# Minibinder design against 6,7-dimethyl-8-ribityllumazine synthase

The target was 6,7-dimethyl-8-ribityllumazine synthase from Verrucomicrobiota.

Target sequence: MSAPFHFGIVCSIFNQEYTDALLASTLRGLVAGGHTSTVVRVPGAFEIPLQVQRLARAGVAAGKPYDALIALGLVWQGKTPHASEITRAVTDNLMRIGLDEDIPVIHQVLCVKTEADAKARTMGKKLNRGTEAAAAAITLAELTRSLAAPEALPKTEKI

Starting binder: MVERLLRQLRALFERLAEALPDAVDLSDERIEELLRAAERVYREGYEVAFDVTPEGEVIPRWGRR

Predicted structure:
């Protein structure tokens, strides 16, 4: 019904079994909605924020701003050195990028302790964070479009 | 290492073909074509990226940083 959106995705490679699944789940949701996306891979979670900012700016420079940016990755709590520090820095900087670039940024750089949690959140149905990422990106893109056209009239329901 | 990149991309494309079987044209022939394009772009120093269309088609996008 609505015009399609265009999303930018930055997805780390590290822990590829899970990050590829997360990416596939996200793309499934976006394709099902009729939307386009650009996918960029980076080595690990630490590289995600800068590449998100670069991708956002590249869209603007090309005259085709992304409707949202989506950050995907996976970090092992307790196995990856400095996992908590990396996770905090990624979160802080992704929020800052969204504010600085005035574009929604969806944060699904996962920090997990177990393979069961990783599988549930990247490959499962009920807890899938890739599915969640696609839904959130579409919702925020719709909200942004709605706010840009405040005169749009709600439909009147018959009584 | 270009070999590692190509293995990682093949694994990704195979998973996308599995996850989006009705929506993407990711036959074995298309995957090999994409991998050859990625190898060429990587050896020329560009970053490897791709677009996914509303129809689920995977299109190489190669750009500098």
């Amino acid at each position: 019904m609505s015009a399609p959106f265009h999303f930018g995705i930055v997805c780390s490679i590290f822990n590829q079994e899970y990050t590829d699944a997360l990416l596939a789940s996200t793309l499934r949701g976006l394709v099902a909605g009729g939307h386009t996306s650009t996918v960029v891979r980076v080595p690990g979670a630490f590289e995600i924020p800068l590449q998100v900012q670069r991708l956002a700016r590249a869209g603007v420079a090309a005259g085709k701003p992304y409707d949202a940016l989506i950050a995907l990755g996976l970090v092992w709590q307790g196995k990856t050195p400095h996992a908590s520090e990396i996770t905090r820095a990624v979160t802080d900087n992704l929020m800052r990028i969204g504010l600085d670039e005035d574009i929604p940024v969806i944060h699904q750089v996962l920090c997990v302790k177990t393979e069961a949690d990783a599988k549930a959140r990247t490959m499962g149905k009920k807890l899938n964070r890739g599915t969640e990422a696609a839904a959130a990106a579409i919702t925020l893109a719709e909200l942004t479009r709605s706010l840009a056209a405040p005169e749009a009239l709600p439909k009147t329901e018959k009584i | 290492m270009v070999e590692r990149l190509l293995r990682q991309l093949r694994a990704l494309f195979e998973r996308l073909a599995e996850a989006l079987p009705d929506a993407v044209d990711l036959s074995d022939e298309r995957i090999e074509e994409l991998l050859r394009a990625a190898e060429r772009v990587y050896r020329e120093g560009y970053e490897v990226a791709f677009d996914v269309t509303p129809e689920g088609e995977v299109i190489p996008r190669w750009g500098r940083r």

All structures and effects on binding here were computed, not measured, and may be mistaken.

1. L12H changed Leu12, in the binder's first helix, which lay against the target's Asp20, Leu23 and Arg41. The mutant ranked worse than the starting design, which remained the incumbent. It could not be placed reliably on the target. A polar imidazole ring is probably a poor substitute for leucine beside the hydrophobic target Leu23.

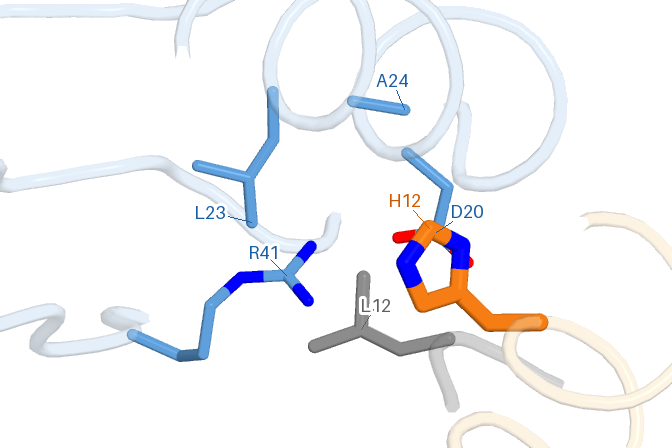
L12H laid onto the earlier design's pose, with the old side chain in gray, the new one in orange and target Asp20, Leu23, Ala24 and Arg41 in blue. Each close-up shows one of several predicted models, with close polar atoms joined by dashes; the discussion ignores those that don't recur across predictions.

2. E47Y put an aromatic ring in the binder's first strand, where Glu47 had only grazed the target's Gln51. Predicted binding was reduced, and the edit was dropped. The mutant's position on the target was uncertain. Added bulk or lost charge may have mattered, but so faint an original contact does not explain the result.

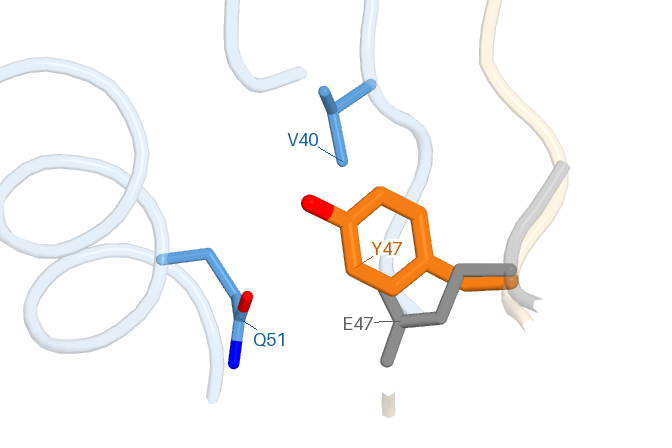
E47Y with target Val40 and Gln51.

3. Q8E swapped an amide for an acid in the first helix. Binder Gln8 had rested against target Ile13 and Gln16, with a backbone hydrogen bond to the latter. Predicted affinity increased greatly, and this mutant became the incumbent. Glu8 kept the same contacts. Elsewhere, binder Arg15 formed a salt bridge with target Asp20 and left target Ala21, while binder Pro54 reached target His35. The benefit may therefore have been indirect, with the new charge favoring a slightly different seating of the binder.

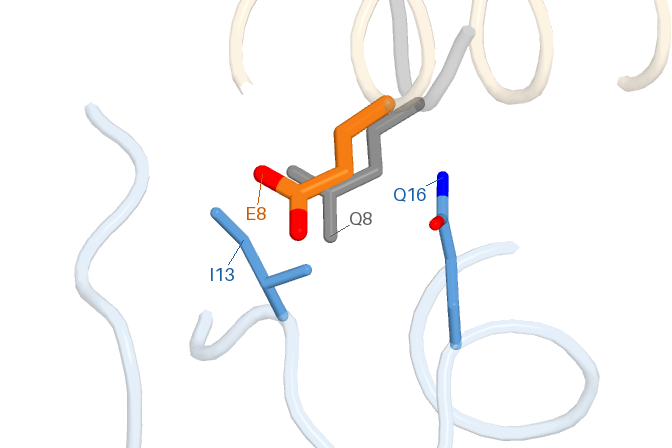
Q8E with target Ile13 and Gln16.

4. E8D shortened the binder's new acidic side chain, which touched target Ile13 and Gln16. Predicted binding was essentially unchanged, and Glu8 stayed. Asp8 held on to Ile13 and the backbone hydrogen bond to Gln16, but no longer leaned against Gln16. With both acids performing alike, charge seemed to matter more here than length.

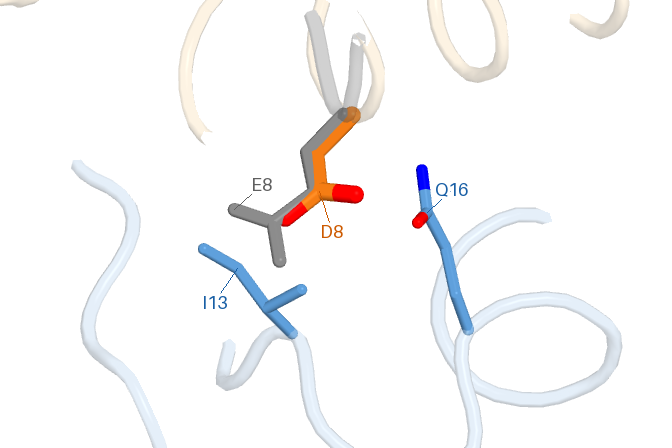
E8D with target Ile13 and Gln16.

5. V52A trimmed binder Val52, a first-strand residue that touched target Leu27 and made a backbone-to-backbone hydrogen bond with target Ser37. By the model, the mutant was far less likely to bind, and it was discarded. No dependable binding mode emerged. Alanine can make the same backbone bond, so the likelier cause was the loss of valine's hydrophobic bulk, perhaps along with its preference for strands.

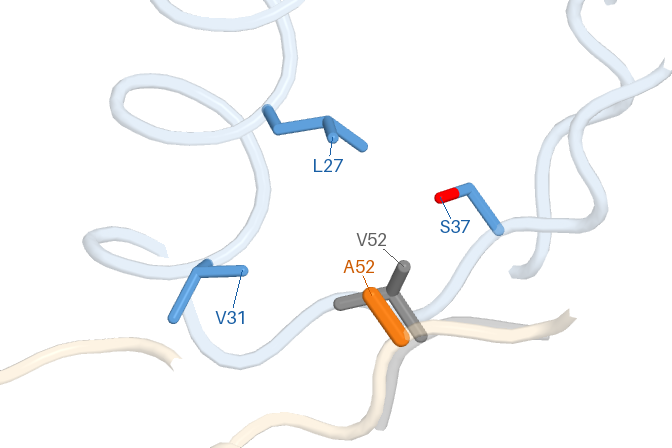
V52A with target Leu27, Val31 and Ser37.

6. L12N placed a small amide where binder Leu12 met target Asp20, Leu23 and Arg41. This mutant ranked far worse than the incumbent and was set aside. As with histidine, the model could not settle on how it bound. The two polar replacements together suggested that the site needs a nonpolar side chain, even though it is flanked by charged target residues.

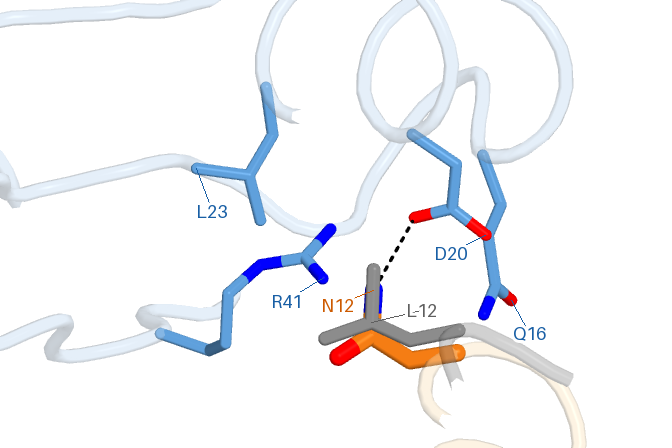
L12N with target Gln16, Asp20, Leu23 and Arg41.

7. A19S added a hydroxyl at the end of the first helix, where the backbone of binder Ala19 accepted a hydrogen bond from target Arg28. Predicted affinity decreased sharply, so alanine was kept. Ser19 lacked that bond and only brushed target Ala24 and Arg28. Binder Arg15 traded its salt bridge with target Asp20 for contact with target Ala21 and a hydrogen bond to the backbone of target Glu17, and binder Pro54 lost target His35. Serine, which favors helices less than alanine, may have disturbed the helix end and shifted the binder.

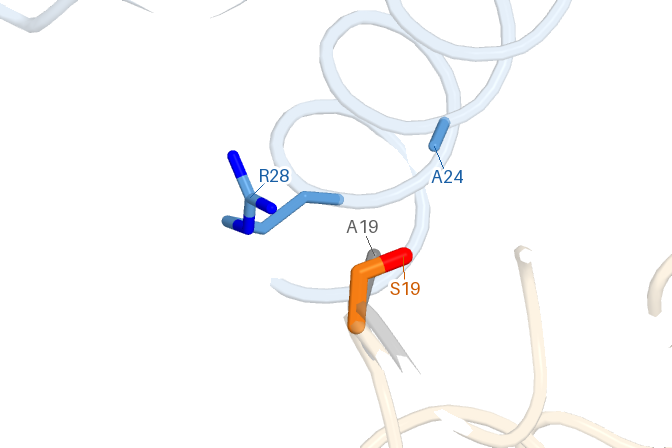
A19S with target Ala24 and Arg28.

8. L20I moved the side-chain branch closer to the backbone in the loop after the first helix, where binder Leu20 sat against target Ala24 and Arg28. The mutant was expected to be a stronger binder and took over as the incumbent. Ile20 touched the same residues, but its neighbors in the loop now engaged target Arg28 too, Asp22 through a salt bridge and Ala23 through nonpolar contact. The more constrained isoleucine probably held the loop in a shape that suited this arginine.

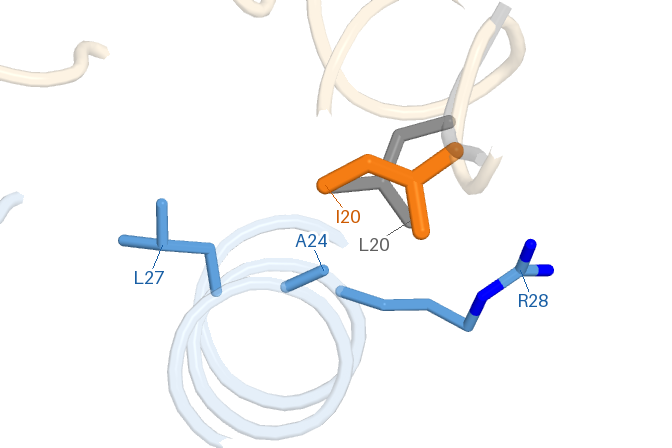
L20I with target Ala24, Leu27 and Arg28.

9. A11V enlarged binder Ala11, a first-helix residue in marginal contact with target Gln16 and Asp20. The mutant ranked about level with the incumbent and was not adopted. Val11 made firmer contact with Gln16, but extra hydrocarbon against a polar side chain apparently brought little.

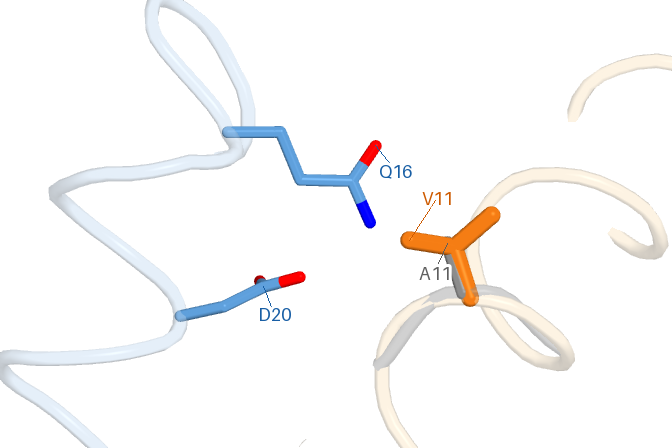
A11V with target Gln16 and Asp20.

10. D51T replaced binder Asp51, in the first strand, which was hydrogen-bonded to target Thr38. Predicted binding improved, and the edit joined Q8E and L20I in the incumbent. Thr51 made a hydrogen bond to the same partner, so the contacts alone did not account for the gain. Threonine suits strands much better than aspartate and may have steadied the segment that pairs with the target's own strand.

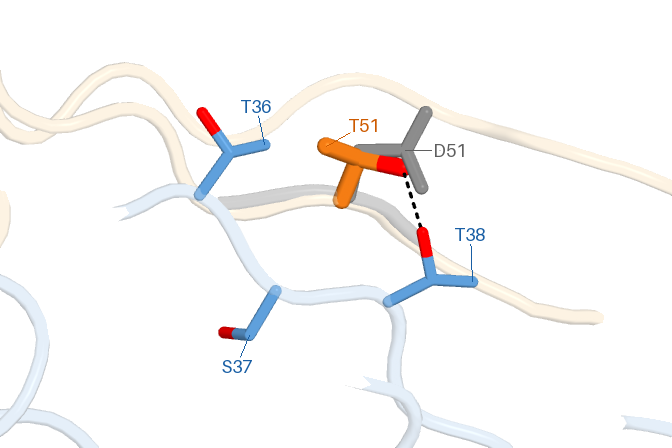
D51T with target Thr36, Ser37 and Thr38.

11. I20L restored the original leucine in the binder's loop, where Ile20 contacted target Ala24 and Arg28. The reversion ranked worse, and isoleucine stayed. Leu20 reached both residues, but binder Ala23 came away from target Arg28. Binder Arg15 also lost its contact and salt bridge with target Asp20, bonding instead to the backbone of target Glu17. This supported the idea that isoleucine helps by positioning other residues.

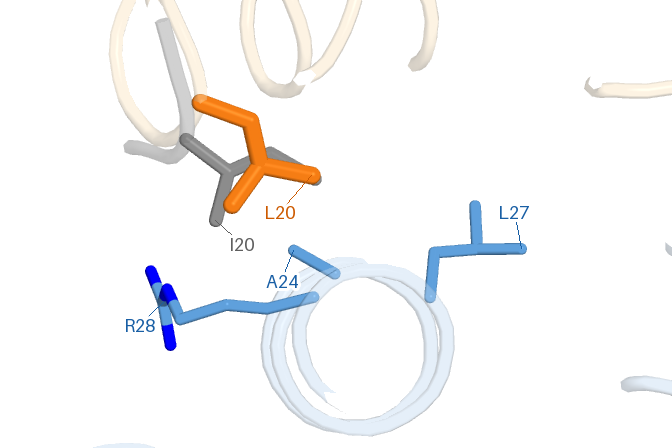
I20L with target Ala24, Leu27 and Arg28.

12. I20Y introduced a large ring at the same binder position, next to target Ala24 and Arg28. The mutant was expected to be a much weaker binder and was not kept. Its placement on the target was unreliable. Tyrosine was probably too bulky for a space against the target's helix that accommodated both leucine and isoleucine.

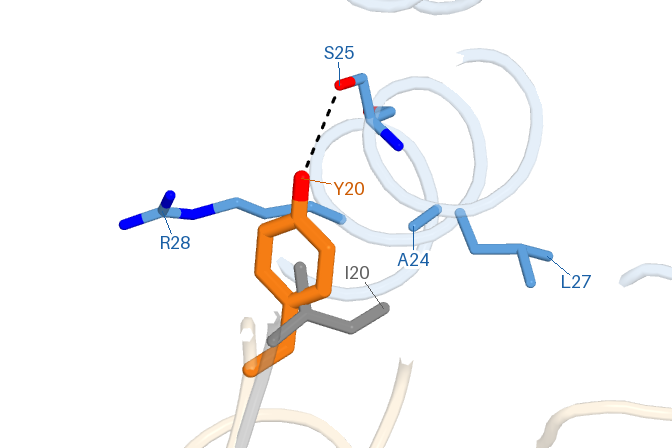
I20Y with target Ala24, Ser25, Leu27 and Arg28.

13. V52A was tried again, now with Ile20 and Thr51 in the binder. Val52 still touched target Leu27 and paired with the backbone of target Ser37. Predicted binding was greatly reduced, leaving the incumbent in place. This time the complex could be modelled, and Ala52 kept the backbone hydrogen bond but fell short of Leu27. Strand pairing alone did not appear to make up for the missing hydrophobic contact.

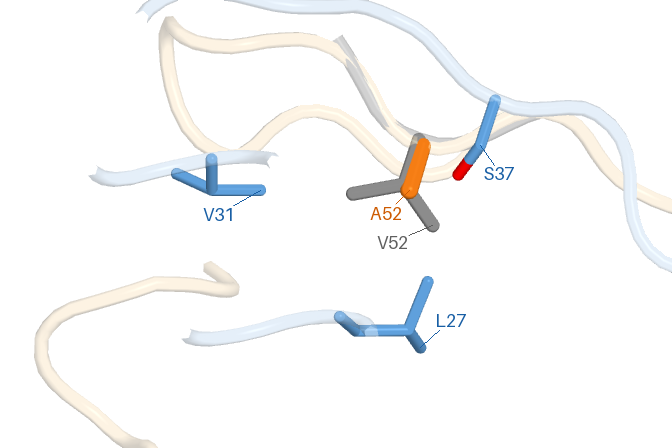
V52A with target Leu27, Val31 and Ser37.

14. F50L removed the ring from binder Phe50, a first-strand residue that both lay against target Val39 and hydrogen-bonded to it backbone to backbone. Predicted affinity decreased, and phenylalanine was retained. Leu50 preserved the backbone bond but not the side-chain contact, and the salt bridge between binder Arg15 and target Asp20 disappeared. The ring may help set the position of the binder's helix as well as covering Val39.

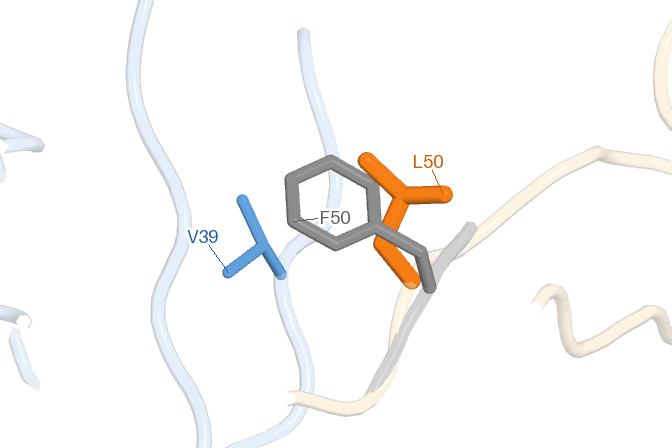
F50L with target Val39.

15. R36A removed a long, charged side chain from the binder's second helix, where Arg36 had no lasting contact with the target. The ranking hardly moved, and the incumbent stood. Ala36 made no steady contact either, as would be expected of a position away from the interface.

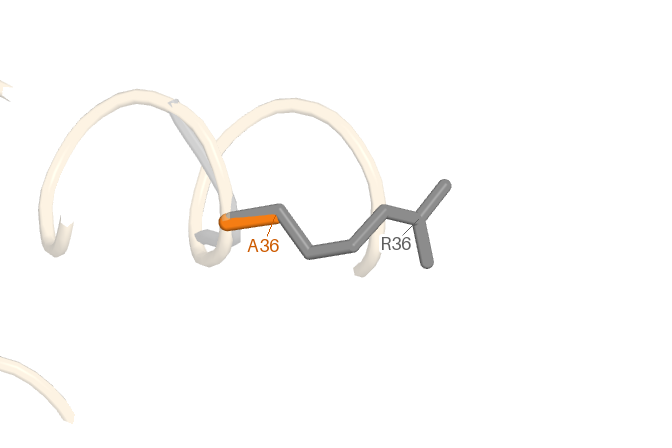
R36A, with no target residue close enough to be drawn.

16. F50M put a flexible, sulfur-containing chain in place of the binder's Phe50 ring beside target Val39. The model found this mutant much less likely to bind, and the edit was rejected. Met50 kept both the backbone bond and the side-chain contact with Val39, yet binder Arg15 again lost its salt bridge to target Asp20. Merely touching Val39 was evidently not enough, and the ring's size and rigidity may be what leucine and methionine both lacked.

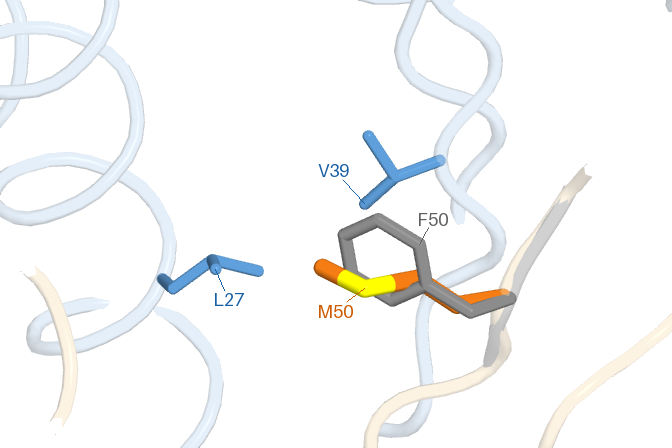
F50M with target Leu27 and Val39.

17. A11V was repeated with Thr51 present, binder Ala11 still lying just within reach of target Gln16 and Asp20. Predicted binding showed no real change, and alanine stayed. Val11 again settled against Gln16, and binder Arg15 gained contact with target Glu17. These additions at the polar margin of the site seemed to be worth little.

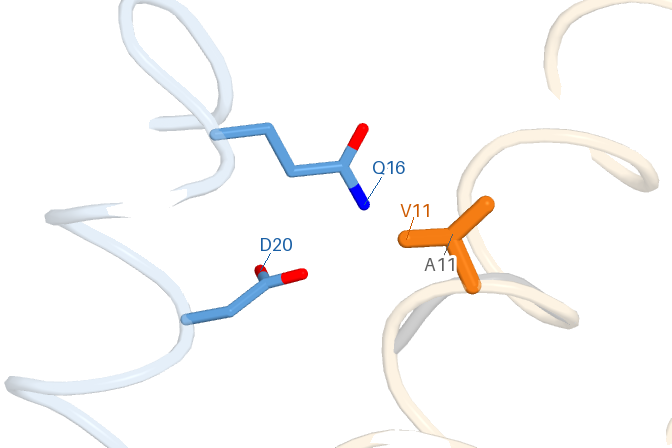
A11V with target Gln16 and Asp20.

The best design overall was Q8E/L20I/D51T, which ranked far better than the starting binder and had a confidently predicted interface.

Final binder: MVERLLRELRALFERLAEAIPDAVDLSDERIEELLRAAERVYREGYEVAFTVTPEGEVIPRWGRR

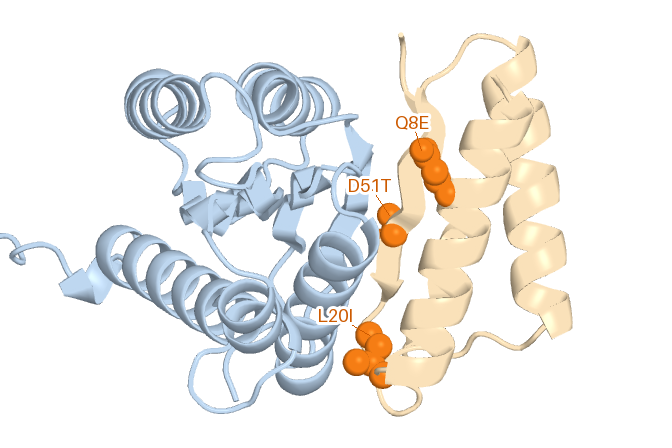
The final complex, with the target in pale blue, the binder in pale orange and the side chains that differ from the start as orange spheres.

The predictions favored a binder that lays a helix along the target's helix from Gln16 to Val31 and pairs a strand with target Ser37 to Val39. Hydrophobic side chains carried the middle of this interface: binder Leu12 on target Leu23, binder Leu16 (never varied) and Val52 on target Leu27, and the ring of binder Phe50 on target Val39. Between Phe50 and Val52, threonine was preferred to aspartate at position 51 as the partner for target Thr38.

Around that core, the model favored an acid of either length at binder position 8, alanine at 19 and isoleucine at 20. These went with salt bridges from binder Arg15 to target Asp20 and from binder Asp22 to target Arg28. The Arg15 bridge was missing from several lower-ranked mutants, though it was never tested directly.

The predictions argued against polar residues at binder position 12, serine at 19, tyrosine at 20 or 47, leucine or methionine at 50, and shrinking Val52. Valine at 11 and alanine at 36 were tolerated but offered no predicted gain.